# Editing an antibody Fv against an Asp23/Gls24 family protein

The target was an Asp23/Gls24 family envelope stress response protein from Microbacterium sp.

Target sequence: MSDLEPLARRVDDALRAVDGVVDVYAARPLAARVLRTTLDADAPLSAVTENTDGLTVEVSIGVTDASPSVDTARRAAIAVGEALGGTPASLTVRVSRVVRDAGAVGAGGVA

Starting Fv, numbered sequentially along each chain: VH: QVQLVQSGAEVKKPGSSVKVSCKASGGTLNFYFVSWVRQAPGQGLEWMGGIIPILGITNYAQKFQGRVTITADESTSTAYMELSSLRSEDTAVYYCAREAYTGGSGALDYWGRGTLVTVSS VL: DIQMTQSPSTLSASVGDRVTITCRASEGINNYLAWYQQKPGKAPKLLIYKASSLYSGVPSRFSGSRSGTEFTLTISSLQPDDFATYYCQQSYSSPWTFGGGTKVEIK

This is the structural model for those sequences.
């Protein structure tokens, strides 16, 4: 287990809790990623790698169409930053899917 | 503990521009939404816009679209707000504020002390 | 734009009074509402986030509640330090907007 897999799992968990995020997808659809996900259900979906200037973090999320995407991106970035605990990083957020009828997340009716 | 240190007060002529800085001390702005909020003398609070420095994504109130530019320098944990084509109505205290550590609530918990910008001929 | 209608604009009260300040959102904002206190010459201070969650270090006499699009800040027993102007703020959608403020004054 690399030192970064627990951190990538924390990133995944943090993203799942974000209003407007309905799902988290594999950030790196490379052959190595496919092999890992079919053999290890606990493998992280977000990619966290280390370089000389800090961490590189890549995430892929599905969002509801019931929330403005700028606000969902804001919430996602904050959640990632909290999971990283202040470690210097770059971040790429890809919105890979917009899901209709994702329900009450952030858009639950005010009656 | 994070402190937001803003640049000093400015006196400007109508038609000019002002650029206010907001530096985080003891922490970072990079993963947090940084908002700019102004308050004219004797008036309420008005949100101008903000930035998520790590993504470079800006969001401006429509009232200021075309006159405001919000930027950030990740390496120095500093955000900037530039307001152009200044008018006397732009005389205000300009605050920067960071979103609270509350799961994206949008609540602003760390505020700078404010920068007074006076626009007069 | 979501308008935040805050009432009253001015409130006279005595130490020990129960004080209630109301904000109404022009459309649904879920619980994306914060309350701030501001004293003259100072930056606002966060009191309540997510409509009803007390921010760290804020006295327990402050509370927030929600009923639909109506939000209430309550000070259960007003103290001398509580004479200030109070603002609500929605963060549900851009542009973020503040209520017009409620100045709480000594009666």

Every structure and effect reported here came from computational prediction rather than measurement.

## CDR-H2 and its neighboring loops

The first design, heavy-chain I54→V in CDR-H2, was predicted to bind better than the starting Fv. Valine lay against the target's strand residues S90 and L91, as isoleucine had, and heavy-chain N30 gained a hydrogen bond to the backbone of target A89. The shorter side chain may have let the loops settle closer to the strand. This design became the parent, the basis for further edits.

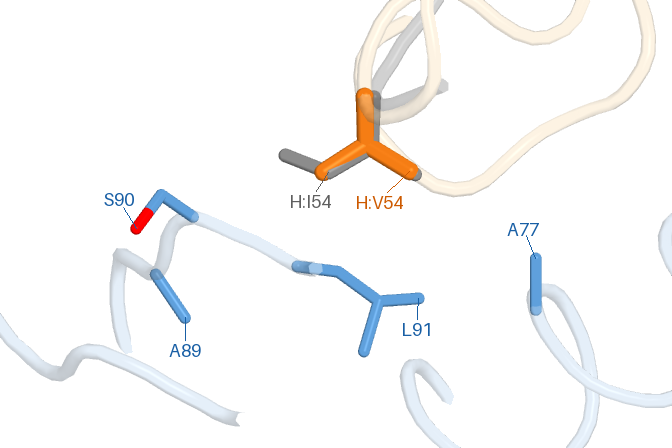
Heavy-chain I54→V near target A89, S90 and L91, with the old side chain gray, the new one orange and target residues blue. Dashes in these pictures mark polar contacts in a single prediction; the description keeps to bonds found in a majority of the models.

Heavy-chain E99→R and G104→Y, with light-chain Y32→F and S93→Y, sent computed binding sharply down. The model could not place this design reliably. In the parent, heavy-chain E99 in CDR-H3 formed a salt bridge with target R74 and touched I78. Arginine would set two positive charges together, a plausible cause, though the other edits may have contributed.

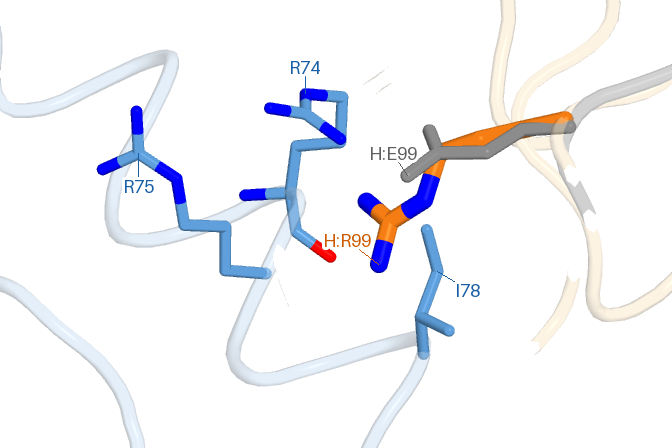
Heavy-chain E99→R, laid onto the parent's pose, near target R74, R75 and I78.

The next design combined heavy-chain I52→F and L55→Y with light-chain Y32→R and Y92→F, and was predicted to bind far worse. Again no dependable pose emerged. Heavy-chain I52 had rested on target R74, and L55 on A77, L91 and V93. Two aromatic rings might have crowded these sites, while the light-chain arginine brought positive charge near target R75.

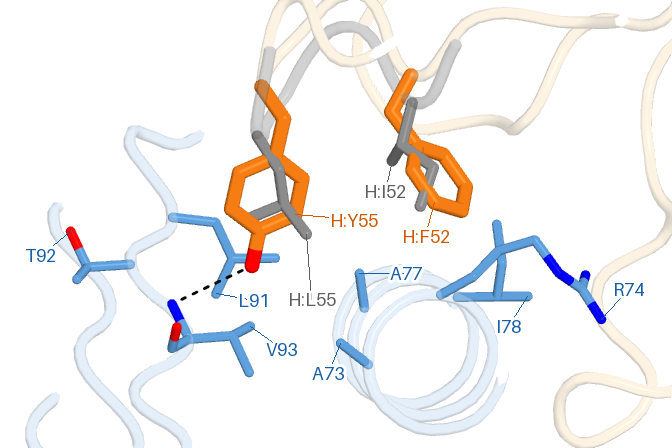
Heavy-chain L55→Y and I52→F near target R74, A77, L91 and V93.

Heavy-chain Y32→A, N59→T, T102→V and L108→F together were computed to be favorable. Heavy-chain positions 32 and 108 had no lasting target contact before or after. T59 in CDR-H2 only grazed target V70, where asparagine had packed, and V102 in CDR-H3 just reached target E82. Heavy-chain L55 added a contact with target A73. These small shifts did not clearly explain the gain, and all four edits passed into the new parent.

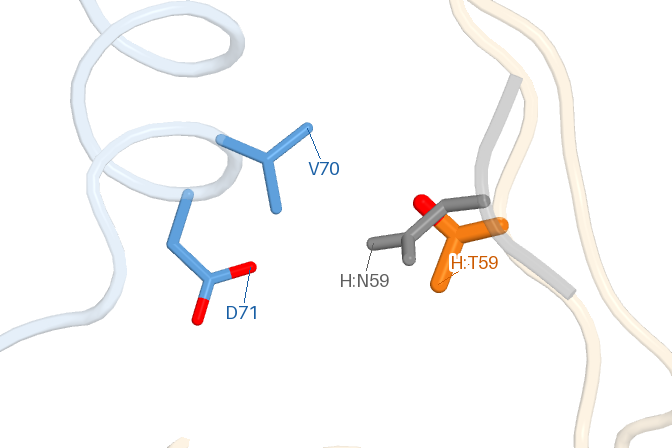
Heavy-chain N59→T beside target V70 and D71.

## Where the target's helix meets its strand

Computed binding went down with heavy-chain L55→F and V102→I plus light-chain Y32→H. Phenylalanine kept leucine's contacts with target A73, A77, L91 and V93, and isoleucine still only brushed E82. In CDR-L1, histidine lost tyrosine's hydrogen bond to target D19 and most of its contact with R75. Heavy-chain F31 and I52 gained helix contacts, but V54 left target S90, suggesting that the larger ring had nudged CDR-H2.

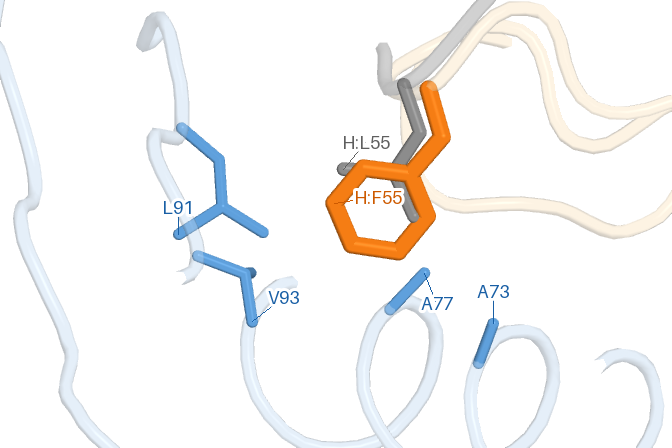
Heavy-chain L55→F among target A73, A77, L91 and V93.

With heavy-chain F31→R, F33→L and I52→P, the Fv was much less likely to bind, by the model. F31 in CDR-H1 had covered a nonpolar patch formed by target V80, G81, L84, A89 and L91, a poor setting for a charge, and arginine made no stable contact. Heavy-chain L33 lost the ring's packing on target R74, although P52 retained its own. The pose moved, and heavy-chain L55 came off target L91.

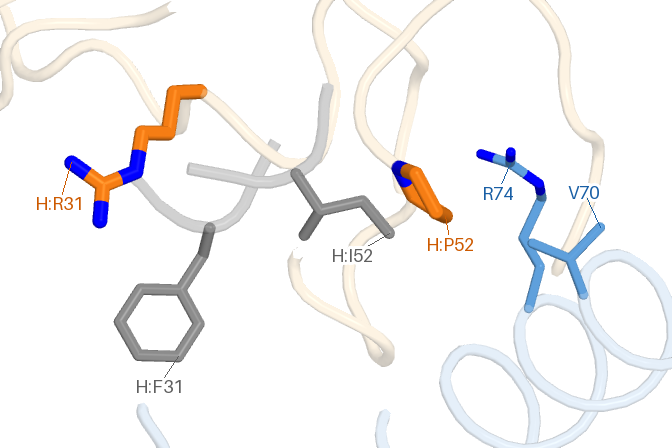
Heavy-chain F31→R and I52→P near target V70 and R74, with the parent laid onto the new pose.

Heavy-chain I52→T and L55→F, alongside light-chain Y32→F and K50→Y, were computed to be unfavorable. The smaller, polar threonine only skimmed target R74, while heavy-chain F55 again kept leucine's partners and V54 again lost S90. Light-chain F32 stayed on target R75 but lacked the hydroxyl to bond with D19, and position 50 remained out of contact. Heavy-chain Y101 gained hydrogen bonds to target E82 and G86, apparently too little to compensate.

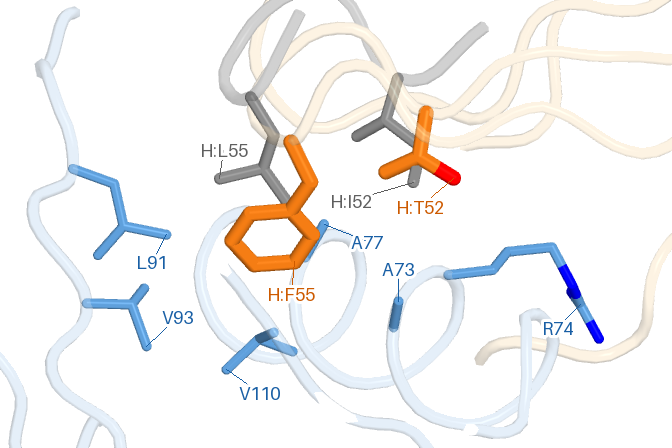
Heavy-chain L55→F and I52→T near target A73, R74, A77, L91 and V93.

A design carrying heavy-chain F31→W and Y101→K with light-chain S91→R was predicted to bind much worse. Its placement was too uncertain to read contacts from. Tryptophan may have been too large for the nonpolar patch, but the design also removed the tyrosine lying on target E82 and added two positive charges.

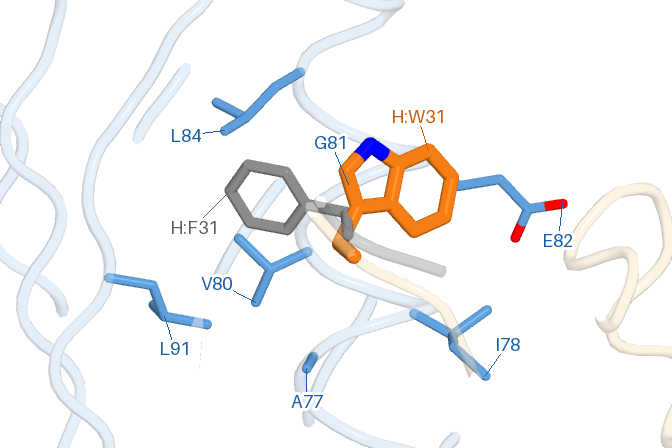
Heavy-chain F31→W, laid onto the parent's pose, near target V80, G81, L84 and L91.

On its own, heavy-chain L55→W drove computed binding far down. Tryptophan left target A73 and V93, hydrogen-bonded to the backbone of A77 and spread over V80, G81, L84 and A89. The pose shifted, and heavy-chain F31 lost V80, L84 and A89. The big ring seemed to have displaced its neighbor, showing that a well-connected side chain can still cost the interface as a whole.

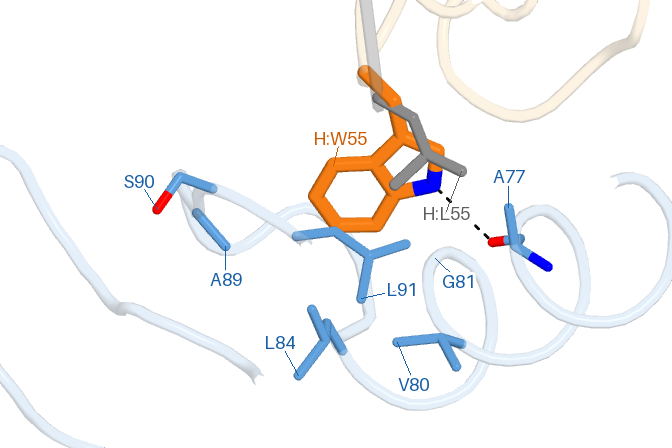
Heavy-chain L55→W near target A77, V80, L84 and L91, with the parent laid onto the new pose.

Heavy-chain L29→F, F31→Y and I57→T with light-chain Y55→E were computed to be strongly unfavorable. Tyrosine kept target G81 and L84 but gave up V80 and L91, reaching toward G86 and hydrogen-bonding to the backbones of T87 and A89. Its hydroxyl may have drawn the ring out of the patch. The other edited residues made no persistent contact, while heavy-chain V54 lost target S90 and L55 lost A73.

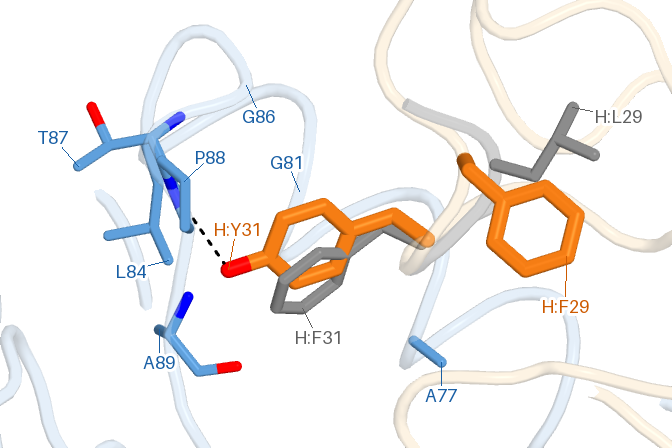
Heavy-chain F31→Y and L29→F near target G81, L84, T87 and A89.

The model rated heavy-chain F31→V, F33→M and G103→L plus light-chain Y32→W as less likely to bind. Valine, probably too short, no longer held the patch. Methionine hardly met target R74, and heavy-chain L103 found no partner. The Fv shifted, with light-chain W32 on target R75 and I78 and heavy-chain S105 bonding to E82, but heavy-chain L55 lost A77 and L91.

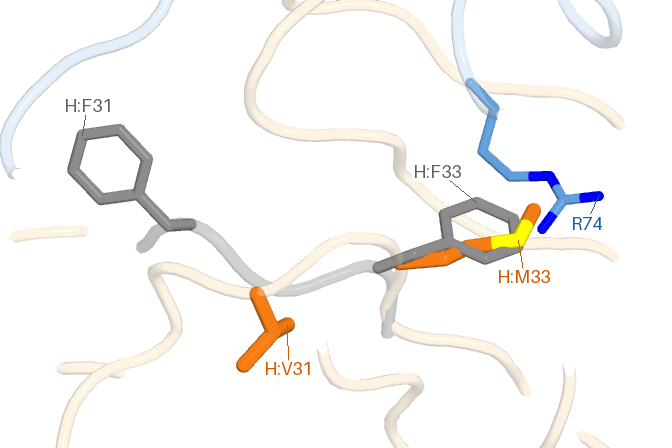
Heavy-chain F31→V and F33→M near target R74, with the parent laid onto the new pose.

## CDR-H3, CDR-L1 and the adjoining heavy-chain contacts

Computed binding stayed about level after heavy-chain Y101→N and light-chain Y32→W and Y92→F. Asparagine only grazed target I78 and E82, where tyrosine had packed on E82. Tryptophan lay against target D19 and R75 without the old hydrogen bond, and light-chain F92 lost a faint contact with D71. These positions seemed tolerant, unless gains and losses had cancelled. The parent was kept.

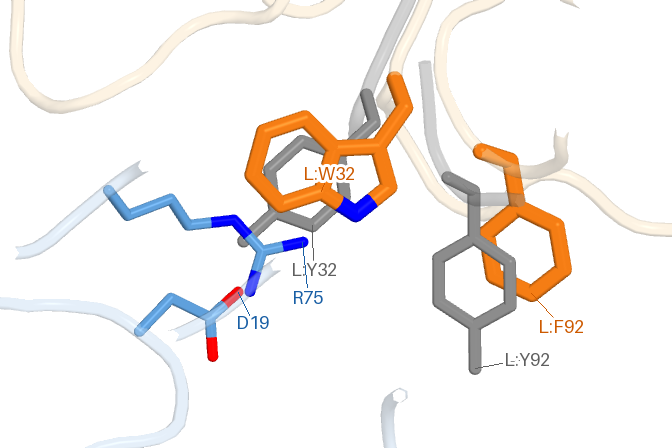
Light-chain Y32→W and Y92→F near target D19 and R75.

Heavy-chain L55→A, E99→T and G106→Q made binding far less likely, by the model. No trustworthy pose resulted. Alanine would leave much of leucine's nonpolar site empty, threonine could not form the salt bridge with target R74, and glutamine added bulk beside that arginine. Any of these could have mattered.

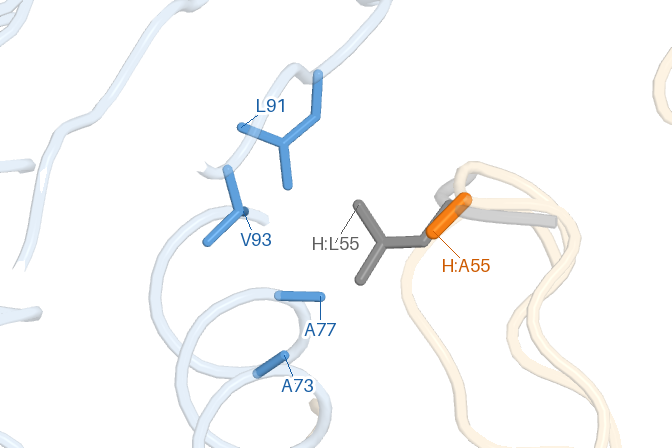
Heavy-chain L55→A, laid onto the parent's pose, near target A73, A77, L91 and V93.

The conservative heavy-chain edits I52→L, Y101→F and G106→A were predicted to bind worse as a set. Leucine still met target R74 and phenylalanine still met E82, while alanine lost glycine's slight touch on R74. Elsewhere, heavy-chain V54 lost target S90, L55 lost A73, and light-chain Y32 lost its bond to D19. Light-chain Y92 gained contacts with target A66, S67 and P68, so small shape changes appeared to have spread across the interface.

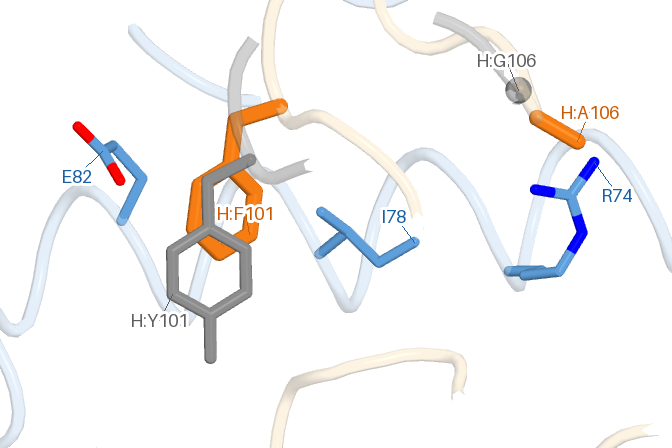
Heavy-chain Y101→F and G106→A near target R74, I78 and E82.

Combining heavy-chain F31→L, I57→Y and G106→L with light-chain Y32→F was computed to be highly unfavorable. The model found no convincing arrangement. The design took the ring off the nonpolar patch, enlarged residues near target V70 and R74, and removed the hydroxyl that bonded to D19, leaving several possible causes.

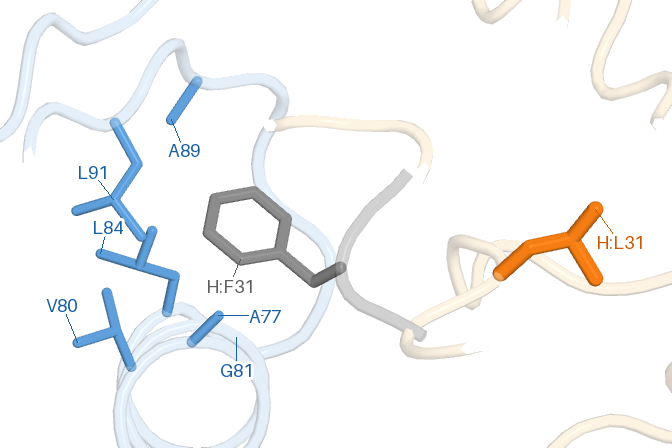
Heavy-chain F31→L, laid onto the parent's pose, near target V80, G81, L84 and L91.

With heavy-chain G104→Y and light-chain Y32→N and Y55→E, computed binding went up. None of the new side chains held a lasting target contact, although glycine had brushed R74, R75 and I78, and light-chain Y32 had engaged D19 and R75. Instead, heavy-chain V102 packed on target R75 and hydrogen-bonded to E82 through its backbone. CDR-H3 may have settled differently, but no single edit could be credited. This design became the parent.

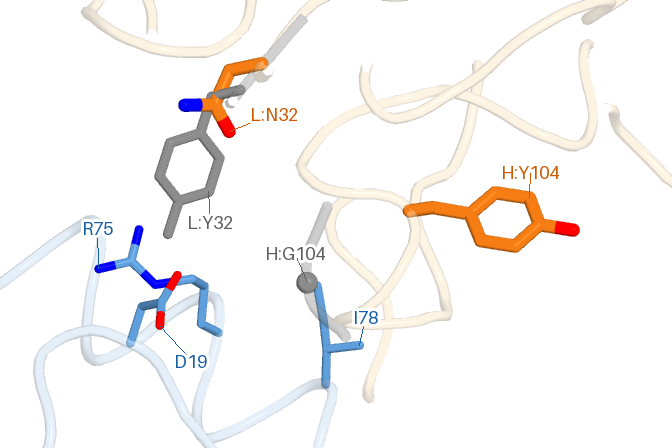
Light-chain Y32→N and heavy-chain G104→Y near target D19, R75 and I78.

Heavy-chain A32→P, V102→T, Y104→G and F108→L gave a design predicted to bind worse. Three of these edits restored starting residues. Threonine lost valine's packing on target R75 and its backbone bond to E82, while glycine gained a backbone bond to R74. Proline grazed target I78 as alanine had, and leucine made no contact. The pose shifted and heavy-chain L55 lost target A73, consistent with the parent's CDR-H3 helping to position the Fv.

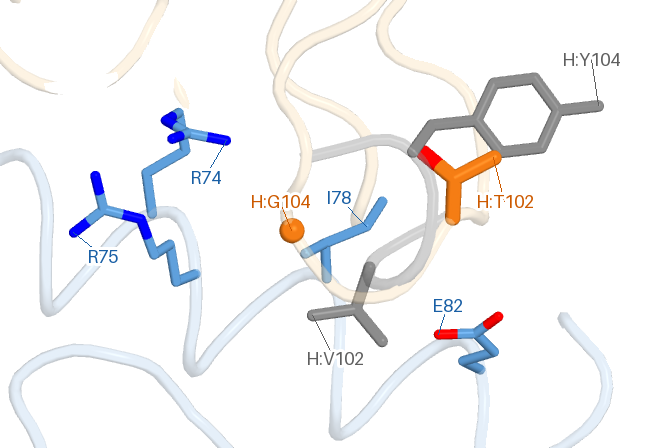
Heavy-chain V102→T and Y104→G near target R74, R75 and E82, with the parent laid onto the new pose.

Heavy-chain F31→L alone left the Fv far less likely to bind, by the model. Without the ring on target V80, G81, L84, A89 and L91, no reliable pose remained. Leucine is also hydrophobic, so the patch probably required phenylalanine's size and flat shape.

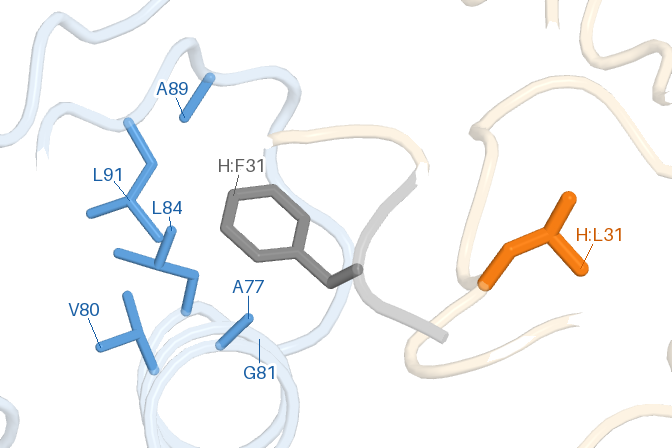
Heavy-chain F31→L, laid onto the parent's pose, near target V80, L84, A89 and L91.

## What the predictions favored at this interface

The best design carried heavy-chain Y32→A, I54→V, N59→T, T102→V, G104→Y and L108→F, with light-chain Y32→N and Y55→E. It was predicted to bind far better than the starting Fv, with a confidently modelled interface.

Final sequence: VH: QVQLVQSGAEVKKPGSSVKVSCKASGGTLNFAFVSWVRQAPGQGLEWMGGIIPVLGITTYAQKFQGRVTITADESTSTAYMELSSLRSEDTAVYYCAREAYVGYSGAFDYWGRGTLVTVSS VL: DIQMTQSPSTLSASVGDRVTITCRASEGINNNLAWYQQKPGKAPKLLIYKASSLESGVPSRFSGSRSGTEFTLTISSLQPDDFATYYCQQSYSSPWTFGGGTKVEIK

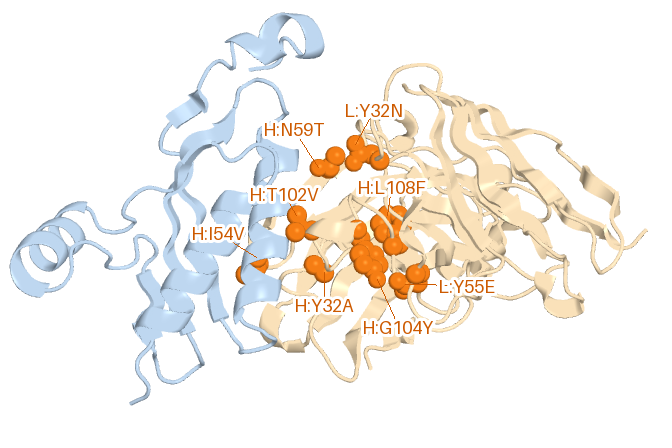
The final complex, with the target pale blue, the binder pale orange and side chains that differ from the start as orange spheres.

The predictions favored a close nonpolar fit between the target's helix and strand. That meant phenylalanine at heavy-chain 31 over target V80, G81, L84, A89 and L91, leucine at heavy-chain 55 against A73, A77, L91 and V93, and a compact valine at heavy-chain 54 on S90 and L91.

Around target R74, they favored an acidic partner, heavy-chain E99, with hydrophobic packing from heavy-chain F33 and I52 and light-chain W96, although these were never changed singly. Heavy-chain Y101 and V102 covered target E82 and R75, while the light-chain hydrogen bond to target D19 was dispensable.

By these predictions, the changes to avoid were replacing heavy-chain F31, putting a large ring at heavy-chain 55 and, less certainly, removing the negative charge facing target R74.